# Nanobody design against a CaMKII association-domain protein

The nanobody covered a largely hydrophobic surface, where an aromatic loop and a methionine-rich helix lay beside several strands. The target was a Deferribacterales protein containing a calcium/calmodulin-dependent protein kinase II (CaMKII) association domain.

Target sequence: MNEKSLWKFLEKHLNAIYSGDFKTYEETSHKDLTLYEWFVAPHRIEGLSFHKFMMENNWASTHDGFNIHLTNKKAQVYNDTAILTYTLIISYKNEGKIEHKVVNETRVVIKFGNTLKVVHVHKSPGK

Starting nanobody: QVQLVESGGGLVQPGGSLRLSCAASGFLFSKQLTGWYRQAPGKQRELVARFITPDEAYYADSVKGRFTISGDNAKNTVYLQMNSLKPEDTAVYYCNALKFISLDGVVFREYWGQGTQVTVSS

Here is the predicted structure of the unmutated complex.
């Protein structure tokens, strides 16, 4: 695995989430996915069901107008396993104002044959 | 305007049962991440139960097996069935909802009810 291809894969995966493209999100995720997402529950979440439900049911009030930017990027590669850490900056329009959200994220990516899949996600609040 | 109104609290003996209700106006519970928190005197507010999807719920370890979250979309109401109540369940119980703005879930607004008192004592 090379670092450029890992960040390209991550961009594909993140763009699927923010555009509500569940097919691509599912294709880039392992079925055994685990997540820590503090806003859902204070314990490990398993599988794709939460994000599937959000994407299929339009739970978000706004689908367009988001800009995402990755900073503080680091890739740690160990054979077929990569740990990607970064700070995500999300810009969006809310009630006529431009607002920003900062989230620190870890995604663990494994190569399975010729494909990459996200197997673990950890999110924590940023500034 | 979003309003969440809890009801069903009260005084109950250890081992007893109560059912809390939370009625919403200004949005649909079926479209939001909905749950129950509690706060005992001198303690931090803690998540007790939360719908993750319509078919999946989180429960705190301290209430698992005794409490059940459920909903009635026709009444736009969420319930907390509390069985086998213990003195340590004494707290103000709050209805909570997250209205997501982003599909990744990290951008959201949070709404709270005013709370309903539950007291478990002999």
């Amino acid at each position: 695995m090379n670092e450029k291809s890992l960040w390209k894969f991550l961009e594909k995966h993140l763009n699927a989430i923010y555009s509500g493209d569940f097919k691509t999100y599912e294709e880039t995720s392992h079925k055994d996915l685990t997540l820590y997402e503090w806003f859902v529950a204070p314990h490990r979440i398993e599988g794709l069901s939460f994000h599937k439900f959000m994407m299929e049911n339009n739970w978000a009030s706004t689908h367009d107008g988001f800009n995402i930017h990755l900073t503080n990027k680091k890739a740690q590669v160990y054979n077929d396993t990569a740990i990607l850490t970064y700070t995500l900056i999300i810009s969006y329009k809310n009630e006529g104002k431009i607002e920003h959200k900062v989230v620190n994220e870890t995604r663990v990516v494994i190569k399975f044959g010729n494909t990459l899949k996200v197997v673990h996600v950890h999110k924590s609040p940023g500034k | 305007q979003v309003q969440l109104v809890e009801s069903g609290g009260g005084l109950v003996q250890p081992g007893g049962s109560l059912r809390l209700s939370c009625a919403a106006s200004g949005f649909l519970f079926s479209k939001q991440l909905t749950g129950w928190y509690r706060q005992a005197p001198g303690k931090q507010r803690e998540l007790v139960a939360r719908f993750i999807t319509p078919d999946e719920a989180y429960y705190a370890d301290s209430v698992k097996g005794r409490f059940t979250i459920s909903g009635d979309n026709a009444k736009n109401t969420v319930y907390l069935q509390m069985n086998s109540l213990k003195p340590e369940d004494t707290a103000v119980y709050y209805c909570n909802a997250l209205k997501f703005i982003s599909l990744d879930g990290v951008v959201f607004r949070e709404y709270w009810g005013q709370g309903t008192q539950v007291t478990v004592s002999s």

All structures and changes in binding came from computational prediction, with nothing measured at the bench. Residues are numbered sequentially along each chain, without an antibody numbering scheme.

## The CDR2 flank

Y58N, made in the starting design, was predicted to weaken binding. The tyrosine had lain against target A41, P42 and H43. Asparagine kept A41 and hydrogen-bonded to H43 but lost P42, suggesting that a polar bond was a poor substitute for the ring's broad surface.

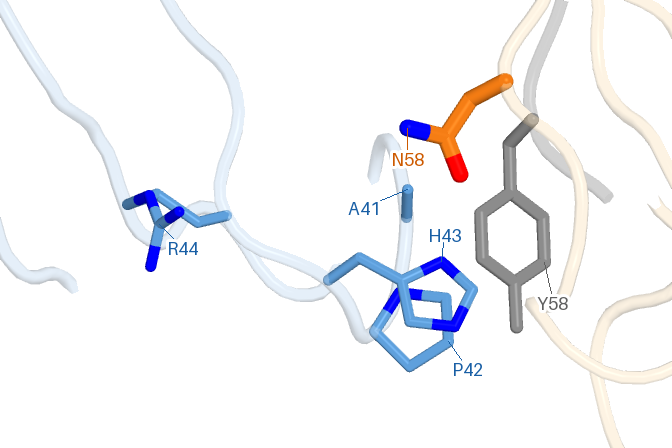
Y58N beside target A41, P42 and H43, with the old side chain gray, the new one orange and target residues blue. Dashes in these pictures mark polar contacts in a single prediction; only those that persist from model to model count as bonds in the text.

## The CDR3 tip and returning strand

G105L gave a poorer predicted binder. Glycine had only grazed target F39 and M54, whereas leucine pressed against both, plus F50 and H51. Binder F100 lost target F50 and binder I52 lost target V40, so the added bulk may have displaced existing packing.

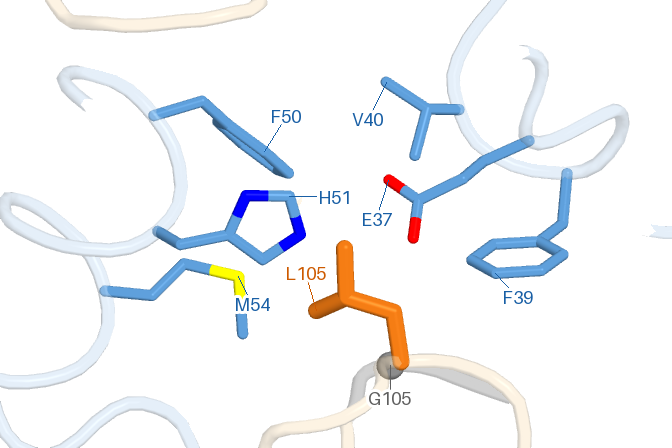
G105L among target F39, F50, H51 and M54.

Predicted affinity decreased with R109G. Arginine's hydrogen bond to target N94 and salt bridge to E95 disappeared, and the pose shifted. Either the missing contacts or glycine's greater backbone freedom could have been responsible.

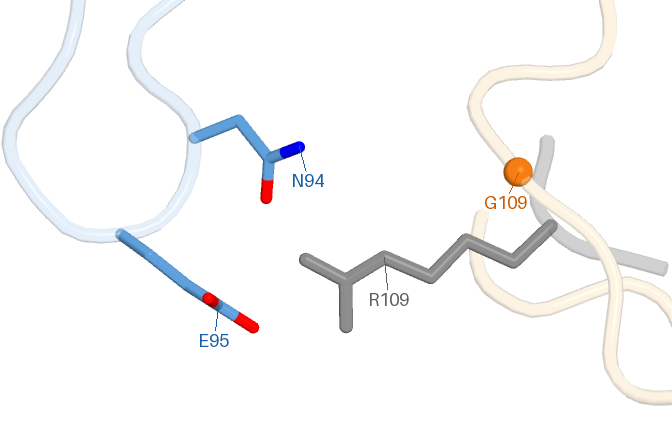
R109G near target N94 and E95.

F108W was expected to reduce affinity. The larger ring kept target F39 and reached W38, but binder L98 lost target F39, and binder F100 lost target F50 and its backbone bond to S61. Tryptophan may have crowded its neighbors in the loop.

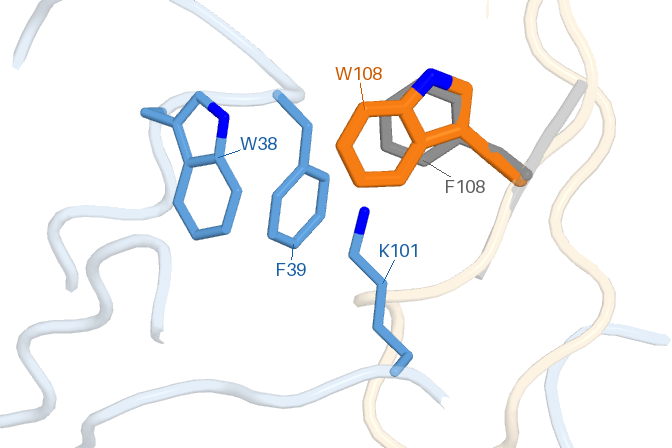
F108W with target W38, F39 and K101.

## CDR2 at the helix

The predicted effect of T53N was negative. The side chain traded target S49 for F53, while binder I52 lost target F50 and binder E56 lost its hydrogen bond to target S49. A polar amide probably suited this aromatic face poorly.

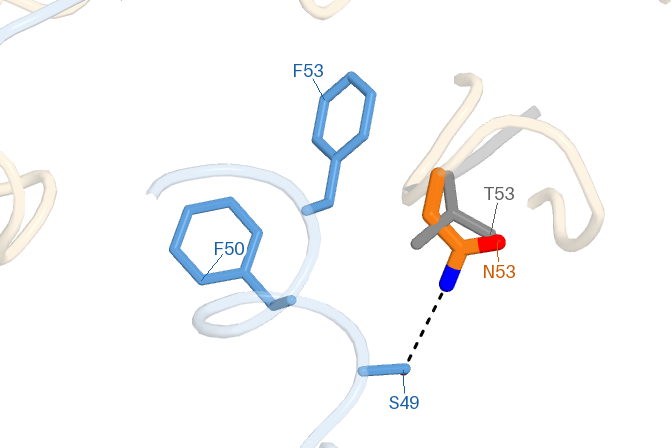
T53N beside target S49, F50 and F53.

## The first half of CDR3

I101Y left predicted affinity about the same. Isoleucine had brushed several target residues, including A60, T62 and Y92, and tyrosine settled more firmly against A60 and T62. Gains and losses elsewhere in the interface may have offset one another.

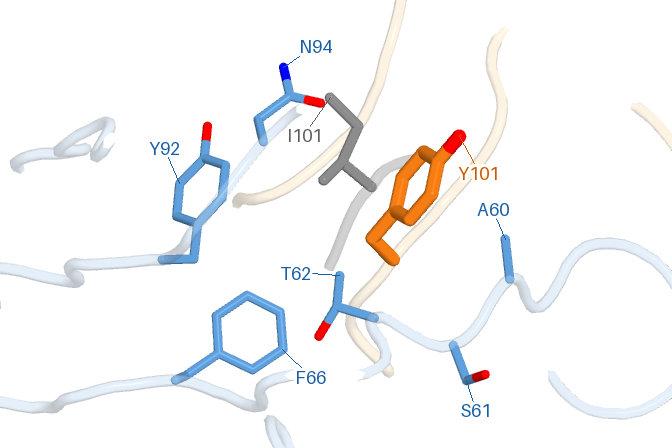
I101Y near target A60, T62, F66 and Y92.

F100L produced a comparable predicted binder. Leucine retained target M54 and W59, giving up F39, F50 and the backbone bond to S61. A smaller hydrophobic side chain apparently sufficed, but the starting sequence remained the best design so far.

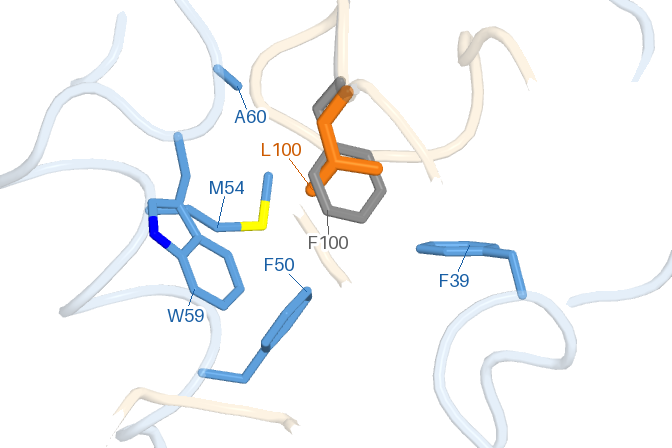
F100L among target F39, F50, M54 and W59.

## CDR2 along the aromatic loop

R50M was predicted to weaken binding severely. Arginine had hydrogen-bonded to the backbone of target F39 and V40, which a methionine side chain cannot do in the same way. The edited nanobody could not be placed reliably on the target, consistent with those bonds anchoring the complex.

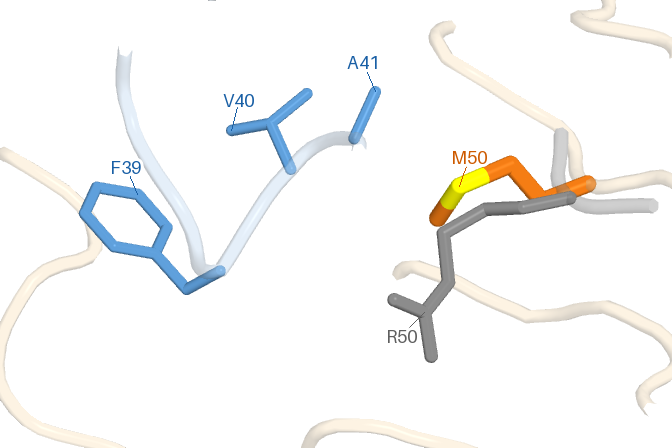
R50M with target F39, V40 and A41.

The predicted effect of Y58F was neutral. Phenylalanine preserved the contacts with target A41, P42 and H43. Together with Y58N, this suggested that the ring mattered and the hydroxyl was dispensable.

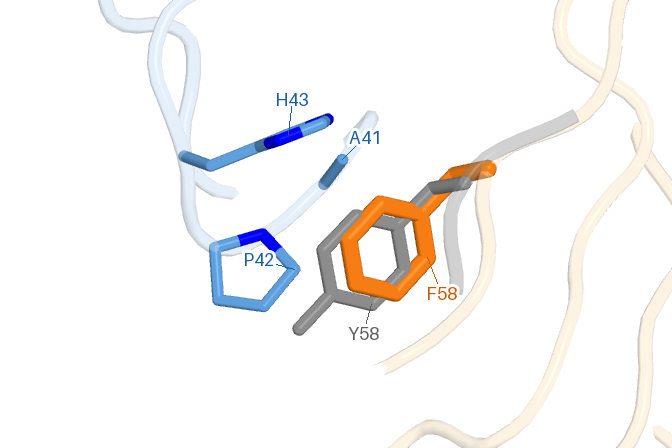
Y58F beside target A41, P42 and H43.

## The CDR3 tip

D104L made little difference to predicted affinity. Aspartate had hydrogen-bonded to target Y18 while sitting near the negative charge of target E105. Leucine removed that repulsion, kept the backbone bond to target K123 and met target I17, I68 and I90. Losing Y18, along with some contacts of binder F100, may have cancelled those gains.

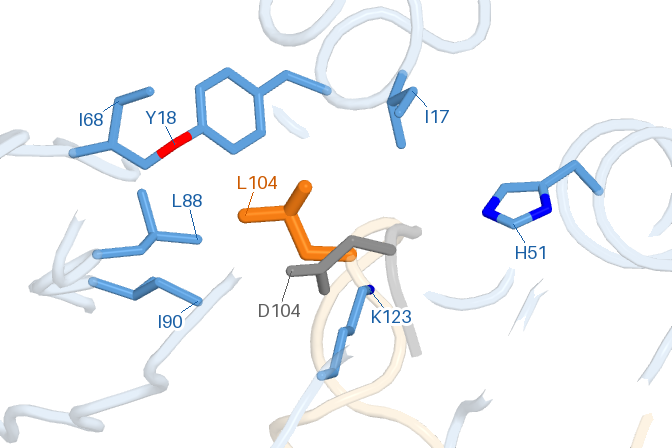
D104L among target I17, Y18, I68, I90 and K123.

G105R gave a far poorer predicted binder. Like leucine at this position, arginine lay against target F39, F50, H51 and M54, and binder I52 and F100 again lost contacts. Placing a charge in these mostly hydrophobic surroundings probably added to the cost of bulk. No edit had yet been carried forward.

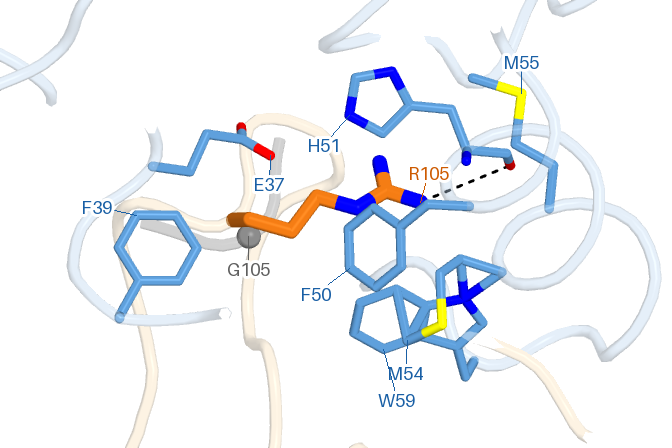
G105R among target F39, F50, H51 and M54.

## The CDR2 turn

Predicted affinity increased with T53P, which became the best design so far. Threonine had touched target S49, whereas proline rested against target F50 and F53, and binder P54 took over the S49 contact. Binder L33 also gained target V40 and F50.

Some hydrogen bonds were lost, including the one from binder E56 to target S49. T53N had lost it too, so that bond could not explain their opposite outcomes. Proline's nonpolar ring probably matched the phenylalanines better and may have stiffened the turn.

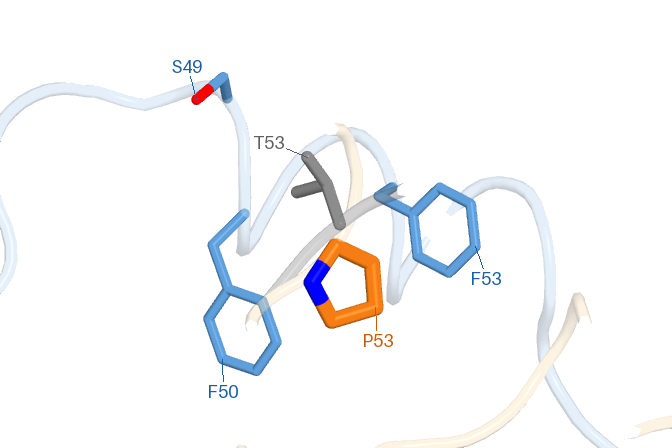
T53P beside target S49, F50 and F53.

## The base of CDR3

R109P, added to the T53P design, left predicted binding essentially unchanged and was not kept. Like glycine, proline gave up the bonds to target N94 and E95 and made no lasting contact. Those bonds therefore seemed dispensable, and flexibility became the likelier explanation for R109G, although the two edits were made in different backgrounds.

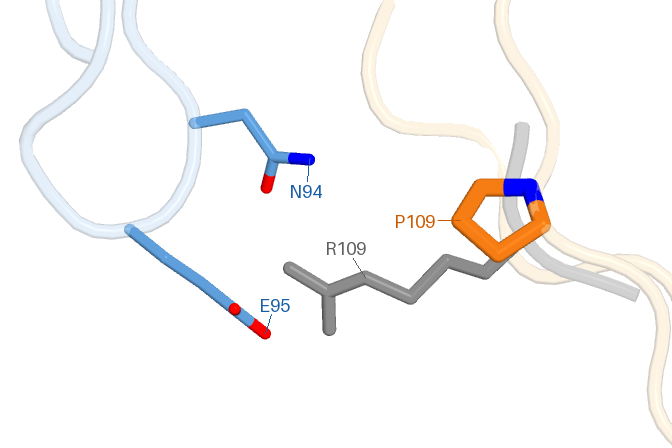
R109P near target N94 and E95.

K99M was expected to neither enhance nor reduce affinity, and T53P alone remained the best design so far. Lysine had only skimmed target W59 and methionine found no steady partner, so this side chain appeared to contribute little.

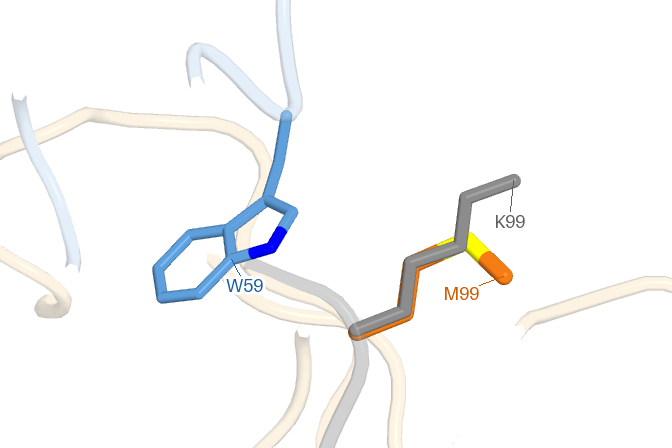
K99M near target W59.

## CDR3 beside target Y18

D104G was predicted to strengthen binding, making T53P+D104G the best design so far. Glycine gave up target Y18, kept the backbone bond to target K123 and removed the charge near target E105. Binder S30, L33 and P53 all gained contact with target W59.

Leucine had also removed the charge, without benefit in the starting background. Glycine's small size or backbone freedom may therefore have helped the loop settle.

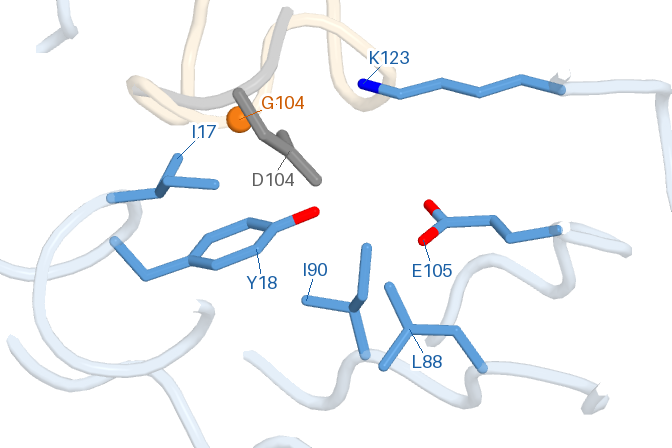
D104G with target Y18, I90, E105 and K123.

S102T gave a better predicted binder than T53P+D104G and was kept. Serine had touched target Y18 and F66, while threonine retained only Y18. Nearby, binder I101 gained a backbone hydrogen bond with target T62, and binder V106 reached target W38. Threonine's branched side chain may have favored an extended backbone suited to pairing with the target loop.

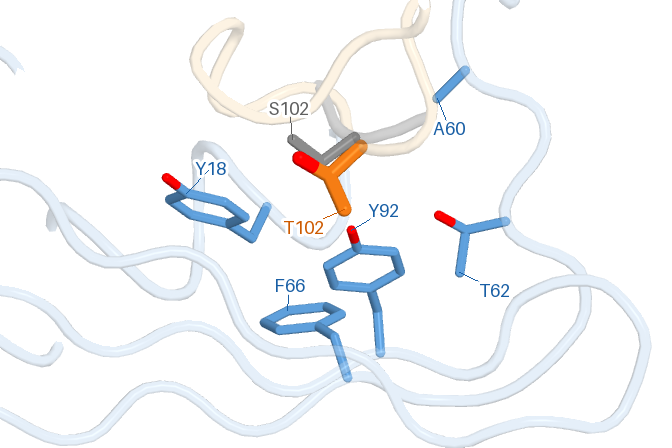
S102T near target Y18, T62 and F66.

## The whole interface

The best design overall was T53P+D104G+S102T, a far better predicted binder than the starting nanobody, with a confidently modelled interface.

Final nanobody: QVQLVESGGGLVQPGGSLRLSCAASGFLFSKQLTGWYRQAPGKQRELVARFIPPDEAYYADSVKGRFTISGDNAKNTVYLQMNSLKPEDTAVYYCNALKFITLGGVVFREYWGQGTQVTVSS

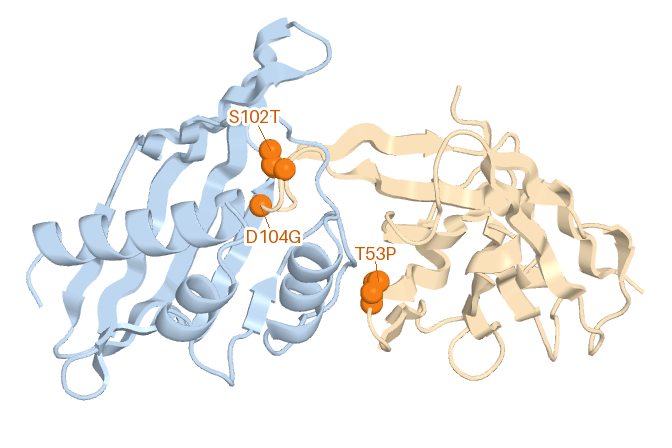
The final complex, with the target pale blue, the binder pale orange and side chains that differ from the start shown as orange spheres.

In the binder's CDR2, the predictions favored arginine at 50 to bond with the backbone of target F39 and V40, proline at 53 against target F50 and F53, and an aromatic ring at 58 over target A41 to H43. In CDR3, they accepted phenylalanine or leucine at 100 against target M54 and W59, and favored threonine at 102, glycine at 104 and 105, and phenylalanine over tryptophan at 108. Binder L33, L98, L103, V106 and V107 supplied further hydrophobic contacts but were never varied.

The predictions disfavored replacing binder R50 with methionine, adding bulk or especially a bulky charge at 105, placing asparagine at 53 or 58, and putting glycine at 109. Overall, they favored a compact CDR3 tip and backbone hydrogen bonds amid hydrophobic packing, while substantially larger side chains brought new contacts without improving predicted affinity.